Substitutions in a nanobody modelled against a bacterial PC4 domain protein

The target was a bacterial transcriptional coactivator p15 (PC4) C-terminal domain-containing protein.

Target sequence: MATENKKPNKPLHKIRLGAIQADIWEQVPEKGQPFLTVSFTRSYKNNSDEWKNGHSFSQEHLDTLRDVTLEAKEWMRQHPLSKATAA

Starting nanobody (numbered sequentially, like the target): QVQLVESGGGLVQAGGSLRLSCAASGRTSDINQVGWFRQAPGKERESVAAIRTSRGITHYADSVKGRFTISRDNSKNTVYLQMNSLKPEDTAVYYCAAGSSVFSTYPSDYDYWGQGTQVTVSS

A model of the two together, with the target as the first chain:
């Protein structure tokens, strides 16, 4: 019995440095090959002391974002979803 | 399955330097990150520095940037923390930790921990 596998509700890989996180996702289009994307978030507390995730970054977070980005890029290089066939 | 042993701690005057070592043994081929954490009395354990075991991608806590350097000798399965310009607030027990999953500053992402080495910086 063939099953229609739903994409899990979690990323393939995660990087967590301080308040900065990257999530790497497999995207599976209806047609075409799967590919990877990465999303970046920053954790913060709102005015009600609740932890939230945002997509904007202050100057003080940019060095950490750089480190997260470098690691995400390296991870994606090491874990390709498909390999192009050399002719 | 992985054992970590720290060394190099001790007493040093403010402005001085120390080099900590973390020797790994056992099934180290699965390890993809090594991190240094520290804990001062009455405080929570905090990330100091981390290194990815391939390509040498590193991350440092803001409080140690420019003063501390993490490095790795792959041939000896050893990670170092060079600590320069030490301050009294660097006084803590320093722990080496290793993980096989995500690159992280969070202790919960590290599977193996050393016993710790004391660093004391006198003013």
């Amino acid at each position: 019995m063939a099953t229609e596998n739903k994409k899990p509700n979690k990323p393939l890989h995660k990087i967590r440095l301080g308040a900065i996180q990257a999530d790497i996702w497999e995207q599976v289009p209806e047609k075409g090959q799967p590919f990877l994307t990465v999303s970046f978030t920053r954790s913060y507390k709102n005015n009600s002391d609740e932890w939230k995730n945002g997509h904007s970054f202050s100057q003080e977070h940019l060095d950490t974002l750089r480190d997260v980005t470098l690691e995400a890029k390296e991870w994606m290089r090491q874990h390709p979803l498909s390999k192009a066939t050399a002719a | 399955q992985v054992q970590l042993v720290e060394s190099g701690g001790g007493l040093v005057q403010a402005g001085g330097s120390l080099r900590l070592s973390c020797a790994a043994s056992g099934r180290t081929s699965d390890i993809n990150q090594v991190g240094w954490f520290r804990q001062a009395p009455g405080k929570e354990r905090e990330s100091v520095a981390a290194i990815r075991t391939s390509r040498g991608i590193t991350h440092y806590a803001d409080s140690v940037k420019g003063r501390f350097t993490i490095s790795r000798d792959n041939s000896k399965n050893t990670v170092y923390l060079q600590m320069n310009s030490l301050k009294p607030e660097d006084t803590a027990v320093y722990y080496c930790a290793a993980g096989s999953s995500v690159f992280s500053t969070y202790p919960s992402d590290y599977d193996y921990w050393g016993q710790g080495t004391q660093v004391t910086v006198s003013s």

All structures and effects on binding described here were computed, not measured.

Design 1. Introducing H59T and Y106D gave a large predicted decline in binding, and the starting design was kept. In CDR2, His59 had rested against target Leu17 and Thr64 and hydrogen-bonded to Asp67. In CDR3, Tyr106 had lain against target Arg16 and bonded to the Gly18 backbone. Both rings gave way to shorter side chains, and the variant could not be placed reliably on the target.

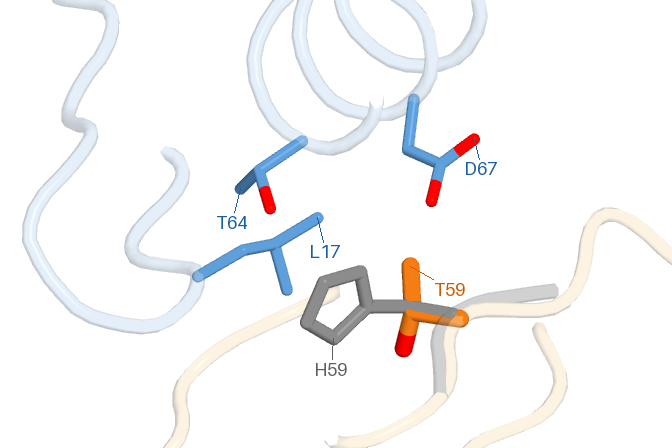
H59T near target Leu17, Thr64 and Asp67, with the variant laid onto the earlier pose (old side chain gray, new orange, target residues blue). The close-ups each come from a single predicted structure, whose polar contacts are dashed; only those that persist from model to model count as bonds in the text.

Design 2. With R52Q and V102D, affinity was expected to fall sharply. Arg52 in CDR2 had formed a salt bridge with Glu71 and a hydrogen bond to Gln78, both on a target helix, while Val102 in CDR3 had touched target Lys14. No dependable binding mode emerged. Neutral glutamine cannot form a salt bridge, which may have contributed.

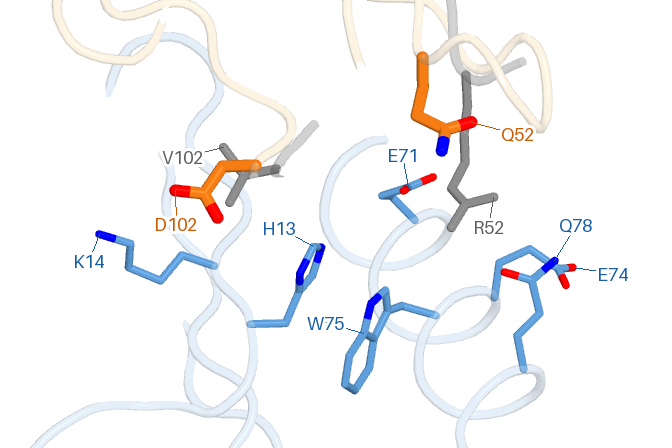
R52Q and V102D near target Lys14, Glu71 and Gln78.

Design 3. Under S54N and I57V, modelled binding was worse. Both lie in CDR2, where Ser54 had only grazed target Glu74 and Gln78, and Ile57 had leaned on Glu74. Valine is a carbon shorter and might reach the helix less well, but the pose was too uncertain to tell.

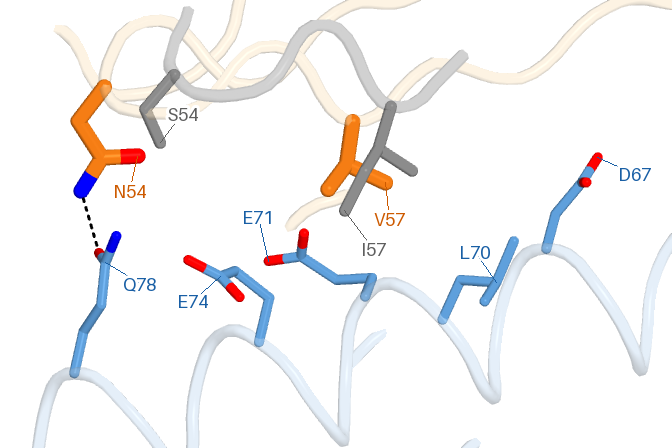
I57V and S54N near target Leu70, Glu74 and Gln78.

Design 4. Introducing R52S and D109G brought a steep predicted decline in binding. The substitutions removed the charges that had paired Arg52 with target Glu71, and Asp109 in CDR3 with target Arg16. No reliable complex was obtained, consistent with a need for one or both salt bridges.

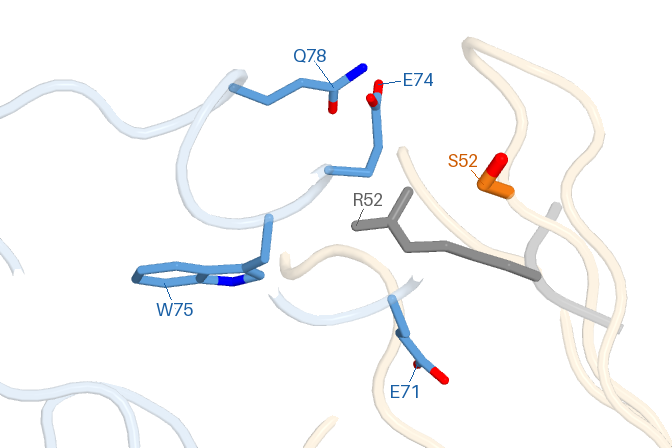
R52S near target Glu71, Glu74 and Gln78.

Design 5. With V102S and S108E, predicted affinity increased, making this the best design so far. Where Val102 had simply touched target Lys14, serine hydrogen-bonded to its backbone, suggesting that a small polar group suited this strand edge. Ser108 had brushed target Arg16, and Glu108 made no lasting contact. Binder Phe103 and Ser104 lost hydrogen bonds to the Arg16 backbone, so the contacts only partly explained the gain.

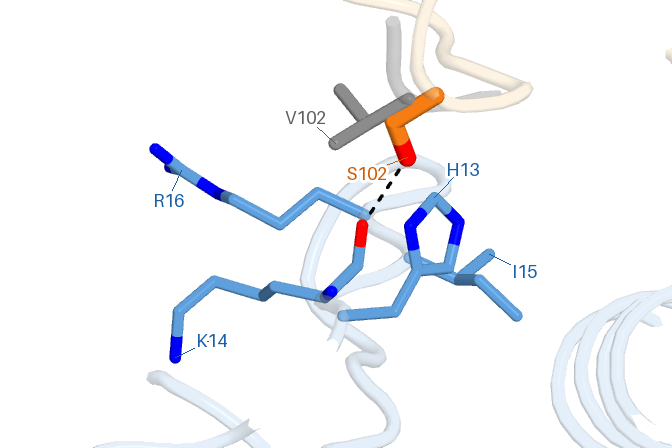
V102S near target His13, Lys14, Ile15 and Arg16.

Design 6. Under R52F and Y106K, computed binding was worse than in design 5. Phe52 lay against target Leu17, giving up the arginine's links to Glu71, Glu74 and Gln78, and binder Arg55 switched its salt bridge from Glu74 to Glu71. Lys106 still reached target Arg16 and the Gly18 backbone, but lost the tyrosine's hydrogen bond to Arg16 and brought like charges together. Either change could have been costly.

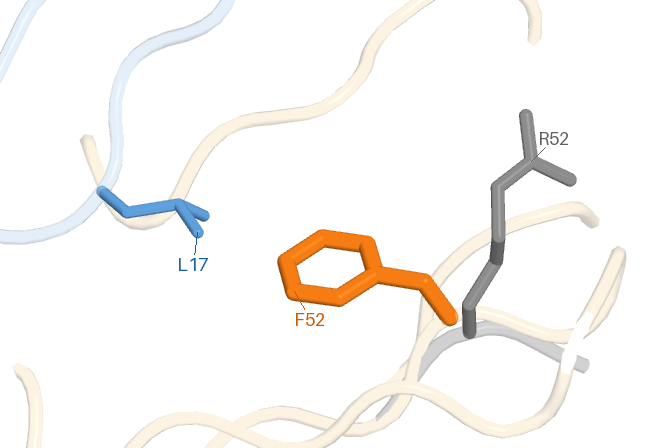
R52F near target Leu17, with the old binder laid onto the new pose.

Design 7. Introducing F103T and T105D in CDR3 produced a large predicted decline in binding. Phe103 had sat against target Leu17 and Glu71. Threonine left Leu17 for Ile15 and hydrogen-bonded to His13 and the backbone of Lys14 and Arg16. Asp105 kept the contacts of Thr105 with target Arg16, Leu17 and Gly18. CDR2, however, lost contact with target Thr64, Leu70 and Glu74, so the new bonds to the strand may have come at the expense of the helix.

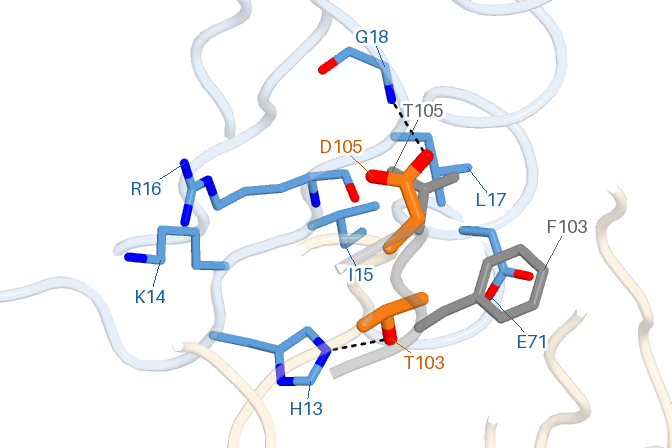
F103T and T105D near target His13 to Gly18 and Glu71.

Design 8. With I57F, T105Y and Y106F, affinity was expected to drop steeply. Ile57 had fitted against target Leu70 and Glu74, and Thr105 against Leu17, so rings at these sites may have been too bulky. Phe106 also lacked the hydroxyl of a tyrosine that had bonded to target Arg16 and Gly18. The model settled on no trustworthy arrangement.

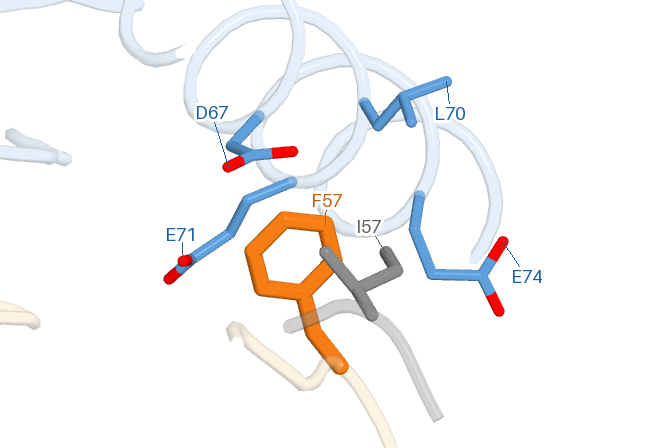
I57F near target Asp67, Leu70, Glu71 and Glu74.

Design 9. Under T58P and F103L, predicted binding was better, and this became the best design so far. Pro58 in CDR2, like the threonine, only skimmed target Asp67. Leu103 lost the phenylalanine's contact with target Leu17 but stayed against Glu71 and bonded to it through its own backbone. Binder Ser102 traded target Lys14 for His13 and Glu71, while Ile57 slipped off Glu74. A smaller hydrophobic residue at 103 may have let CDR3 settle between strand and helix.

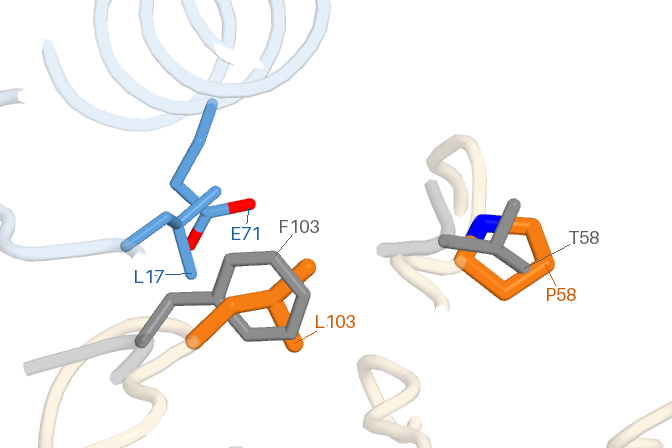
F103L and T58P, with target Leu17 and Glu71.

Design 10. Introducing R55K and S102H gave a predicted decline in binding relative to design 9. Arg55 in CDR2 had formed a salt bridge with target Glu74, despite lying near Arg77. Lysine kept the charge but only bonded to target Gln78 through its backbone. His102 lay against target Lys14 and Arg16 without the serine's hydrogen bonds to His13 and Glu71, perhaps being too large for that site. Framework Lys65 also moved from target Asp63 to Asp67.

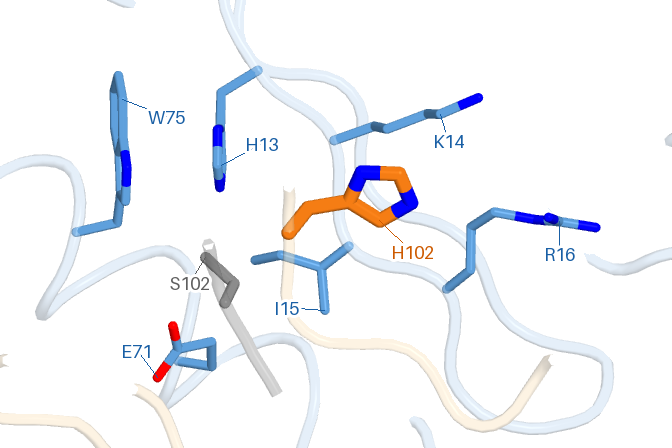
S102H near target His13, Lys14, Arg16 and Glu71.

Design 11. With R52N and L103W, computed affinity decreased greatly. Asn52 hydrogen-bonded to target Glu71 but lacked the arginine's salt bridge and its reach to Glu74 and Gln78. Trp103 stayed against target Glu71, adding contact with Leu17 and a backbone bond to Arg16. Meanwhile binder Ile57 left target Leu70, and His59 left Thr64 and Asp67, suggesting a loosened hold on the helix.

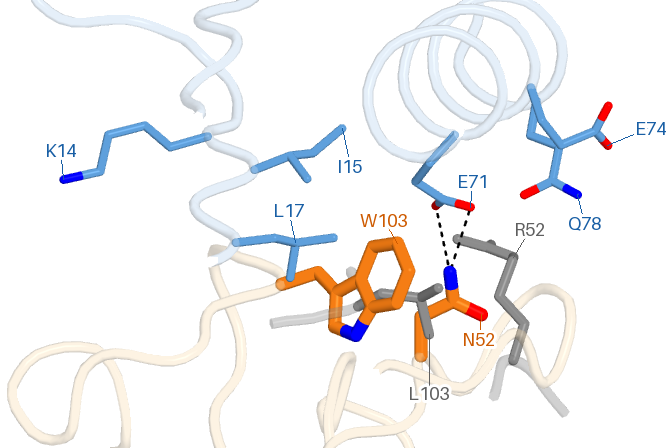
L103W and R52N near target Leu17, Glu71, Glu74 and Gln78.

Design 12. Under T105V and Y106H, modelled binding was much worse, and the binder's position became uncertain. Thr105 had paired with the backbone of target Arg16, touched Leu17 and bonded to the Gly18 backbone. Valine has a similar shape but no hydroxyl, and histidine is shorter than the tyrosine that had spanned Arg16 and Gly18. Either could have weakened bonding to this loop.

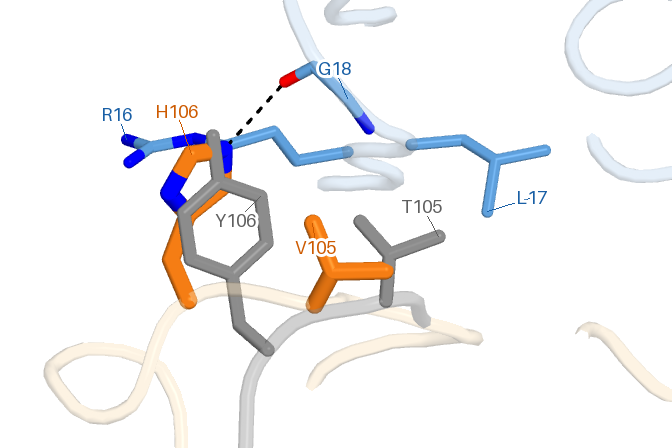
T105V and Y106H near target Arg16, Leu17 and Gly18.

Design 13. Introducing R55K, L103Y and Y106M led to a large predicted decline in binding. Lys55 lost the salt bridge to target Glu74 yet remained near the like-charged Arg77. Met106 touched target Arg16 but no longer bonded to Gly18. Tyr103 spread beyond the leucine's contact with target Glu71 to Ile15, Leu17 and the backbone of Lys14 and Arg16, while binder Arg52 lost Glu74 and Gln78. Again, more strand contact apparently failed to offset losses elsewhere.

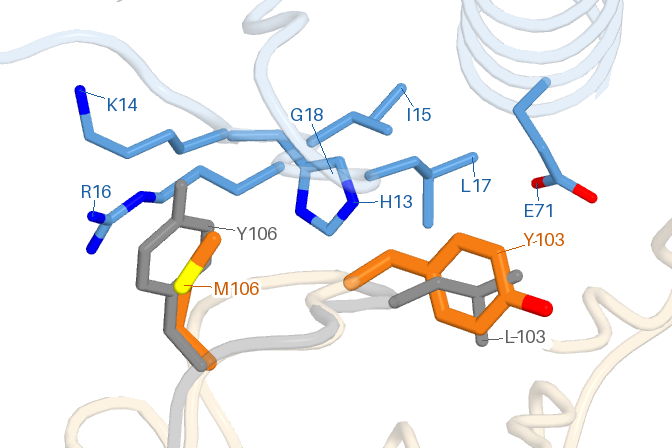
L103Y and Y106M near target Lys14 to Gly18 and Glu71, with the old binder laid onto the new pose.

Design 14. With S101N and Y106G, affinity was expected to decrease markedly. Ser101 in CDR3 had been only marginally in contact with target His13, whereas glycine removed the whole side chain that had met Arg16 and Gly18. The latter seemed the likelier cause, although there was no credible pose to support this.

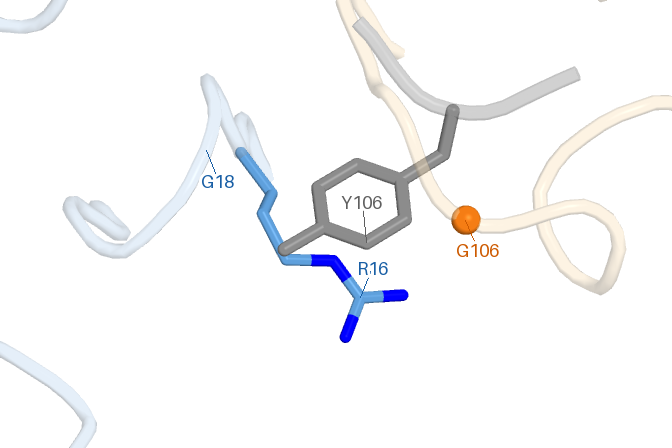
Y106G near target Arg16 and Gly18.

Design 15. Under S102R and S104V, predicted binding was far worse, with no well-defined complex. Ser102 had hydrogen-bonded to target His13 and Glu71, and Ser104 had lightly contacted Arg16 and Leu17. Arginine could in principle pair with Glu71, but its bulk, or that of the branched valine, may have crowded CDR3.

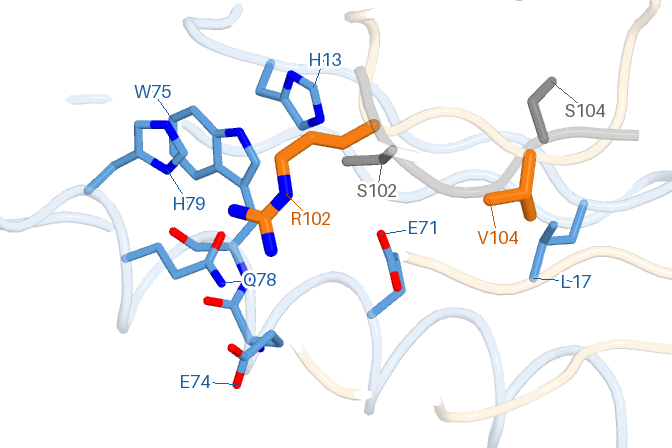
S102R and S104V near target His13, Leu17 and Glu71, with the variant laid onto the earlier pose.

Design 16. Introducing T53W, P58T and L103I gave a predicted improvement in binding, and this replaced design 9 as the best design so far. Neither residue at CDR2 position 53 made steady target contact, and the restored Thr58 only grazed target Asp67. Ile103 lost the leucine's backbone bond to target Glu71 but nestled against both Glu71 and Leu17. Binder Ile57, His59 and Ser102 gained packing with target Glu74, Asp67 and Ile15, respectively, although Arg52 lay less closely against Glu71. A snugger fit was plausible, but no single substitution could be credited.

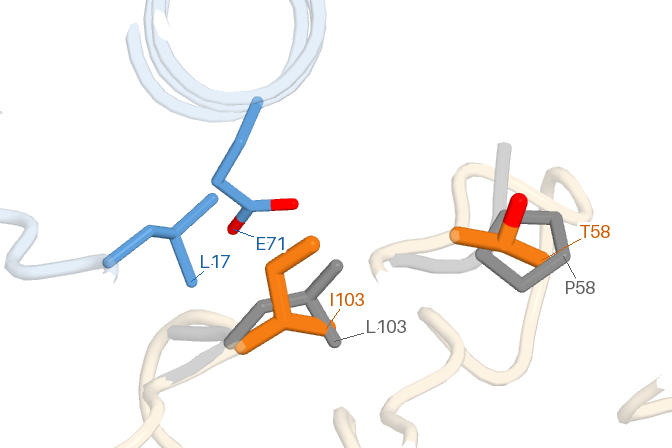
L103I and P58T, with target Leu17 and Glu71.

Design 17. With T105S and Y106L, computed affinity fell far below that of design 16. Ser105 preserved the threonine's contacts with target Arg16, Leu17 and Gly18. Leu106 still touched Arg16 but lost the bond to Gly18. The salt bridges that binder Glu108 and Asp109 had by then been making with target Arg16 also disappeared, suggesting that the tyrosine had helped organize this region.

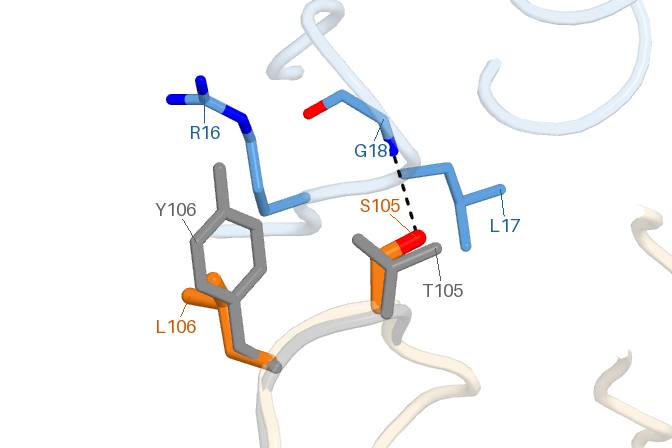
T105S and Y106L near target Arg16, Leu17 and Gly18.

Design 18. Under R52M and R55G, modelled binding was worse. Met52 lay against target Glu71 without the arginine's salt bridge or hydrogen bond to Gln78. Gly55 made no persistent contact, losing the salt bridge to target Glu74. Removing both positive charges from beside the acidic helix probably outweighed any relief of repulsion from target Arg77.

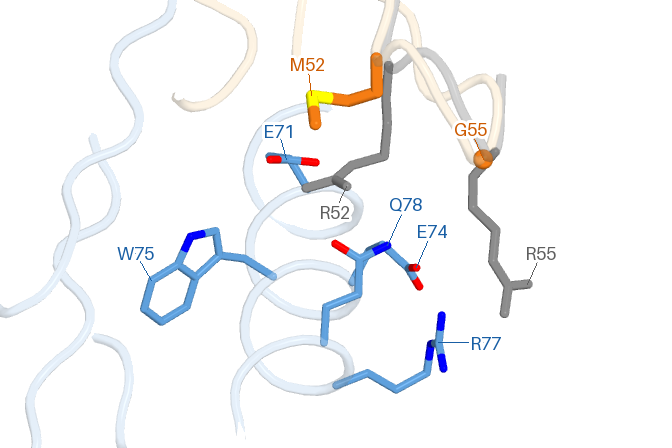
R52M and R55G near target Glu71, Glu74, Arg77 and Gln78.

Design 16 was the best overall. It differed from the start by T53W, V102S, F103I and S108E, and was predicted to bind far better, with a confidently modelled interface.

Final sequence: QVQLVESGGGLVQAGGSLRLSCAASGRTSDINQVGWFRQAPGKERESVAAIRWSRGITHYADSVKGRFTISRDNSKNTVYLQMNSLKPEDTAVYYCAAGSSSISTYPEDYDYWGQGTQVTVSS

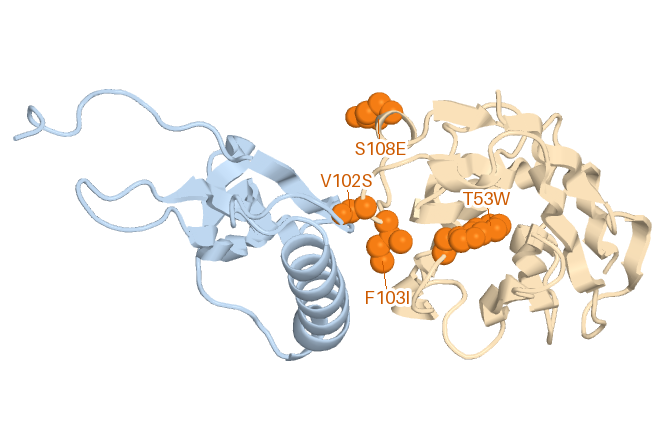
The final complex, with the target pale blue, the binder pale orange and side chains that differ from the start as orange spheres.

The predictions favored a binder that held the target's acidic helix and neighboring strand together, although substitutions were always made in groups and individual roles remained inferences. On the helix, they favored long, positive side chains at binder positions 52 and 55, with arginines facing target Glu71 and Glu74. Hydrophobic Ile57 lay against target Leu70, His59 bonded to Asp67, and Lys65 paired with Asp63. Between helix and strand, they favored a small polar serine at 102 and a medium aliphatic residue at 103, with isoleucine meeting target Leu17 and Glu71. Along the strand, Ser104, Thr105 and Tyr106 bonded to the backbone of target Arg16 or Gly18, and acidic Glu108 and Asp109 met the Arg16 side chain.

The predictions argued against replacing binder Arg52, Arg55, Ile57, Thr105 or Tyr106, since every design that did so fared worse, even with conservative substitutions. They also disfavored designs with bulky or charged residues at 102, those with threonine, tyrosine or tryptophan at 103, and those that added strand contacts while loosening CDR2 from the helix.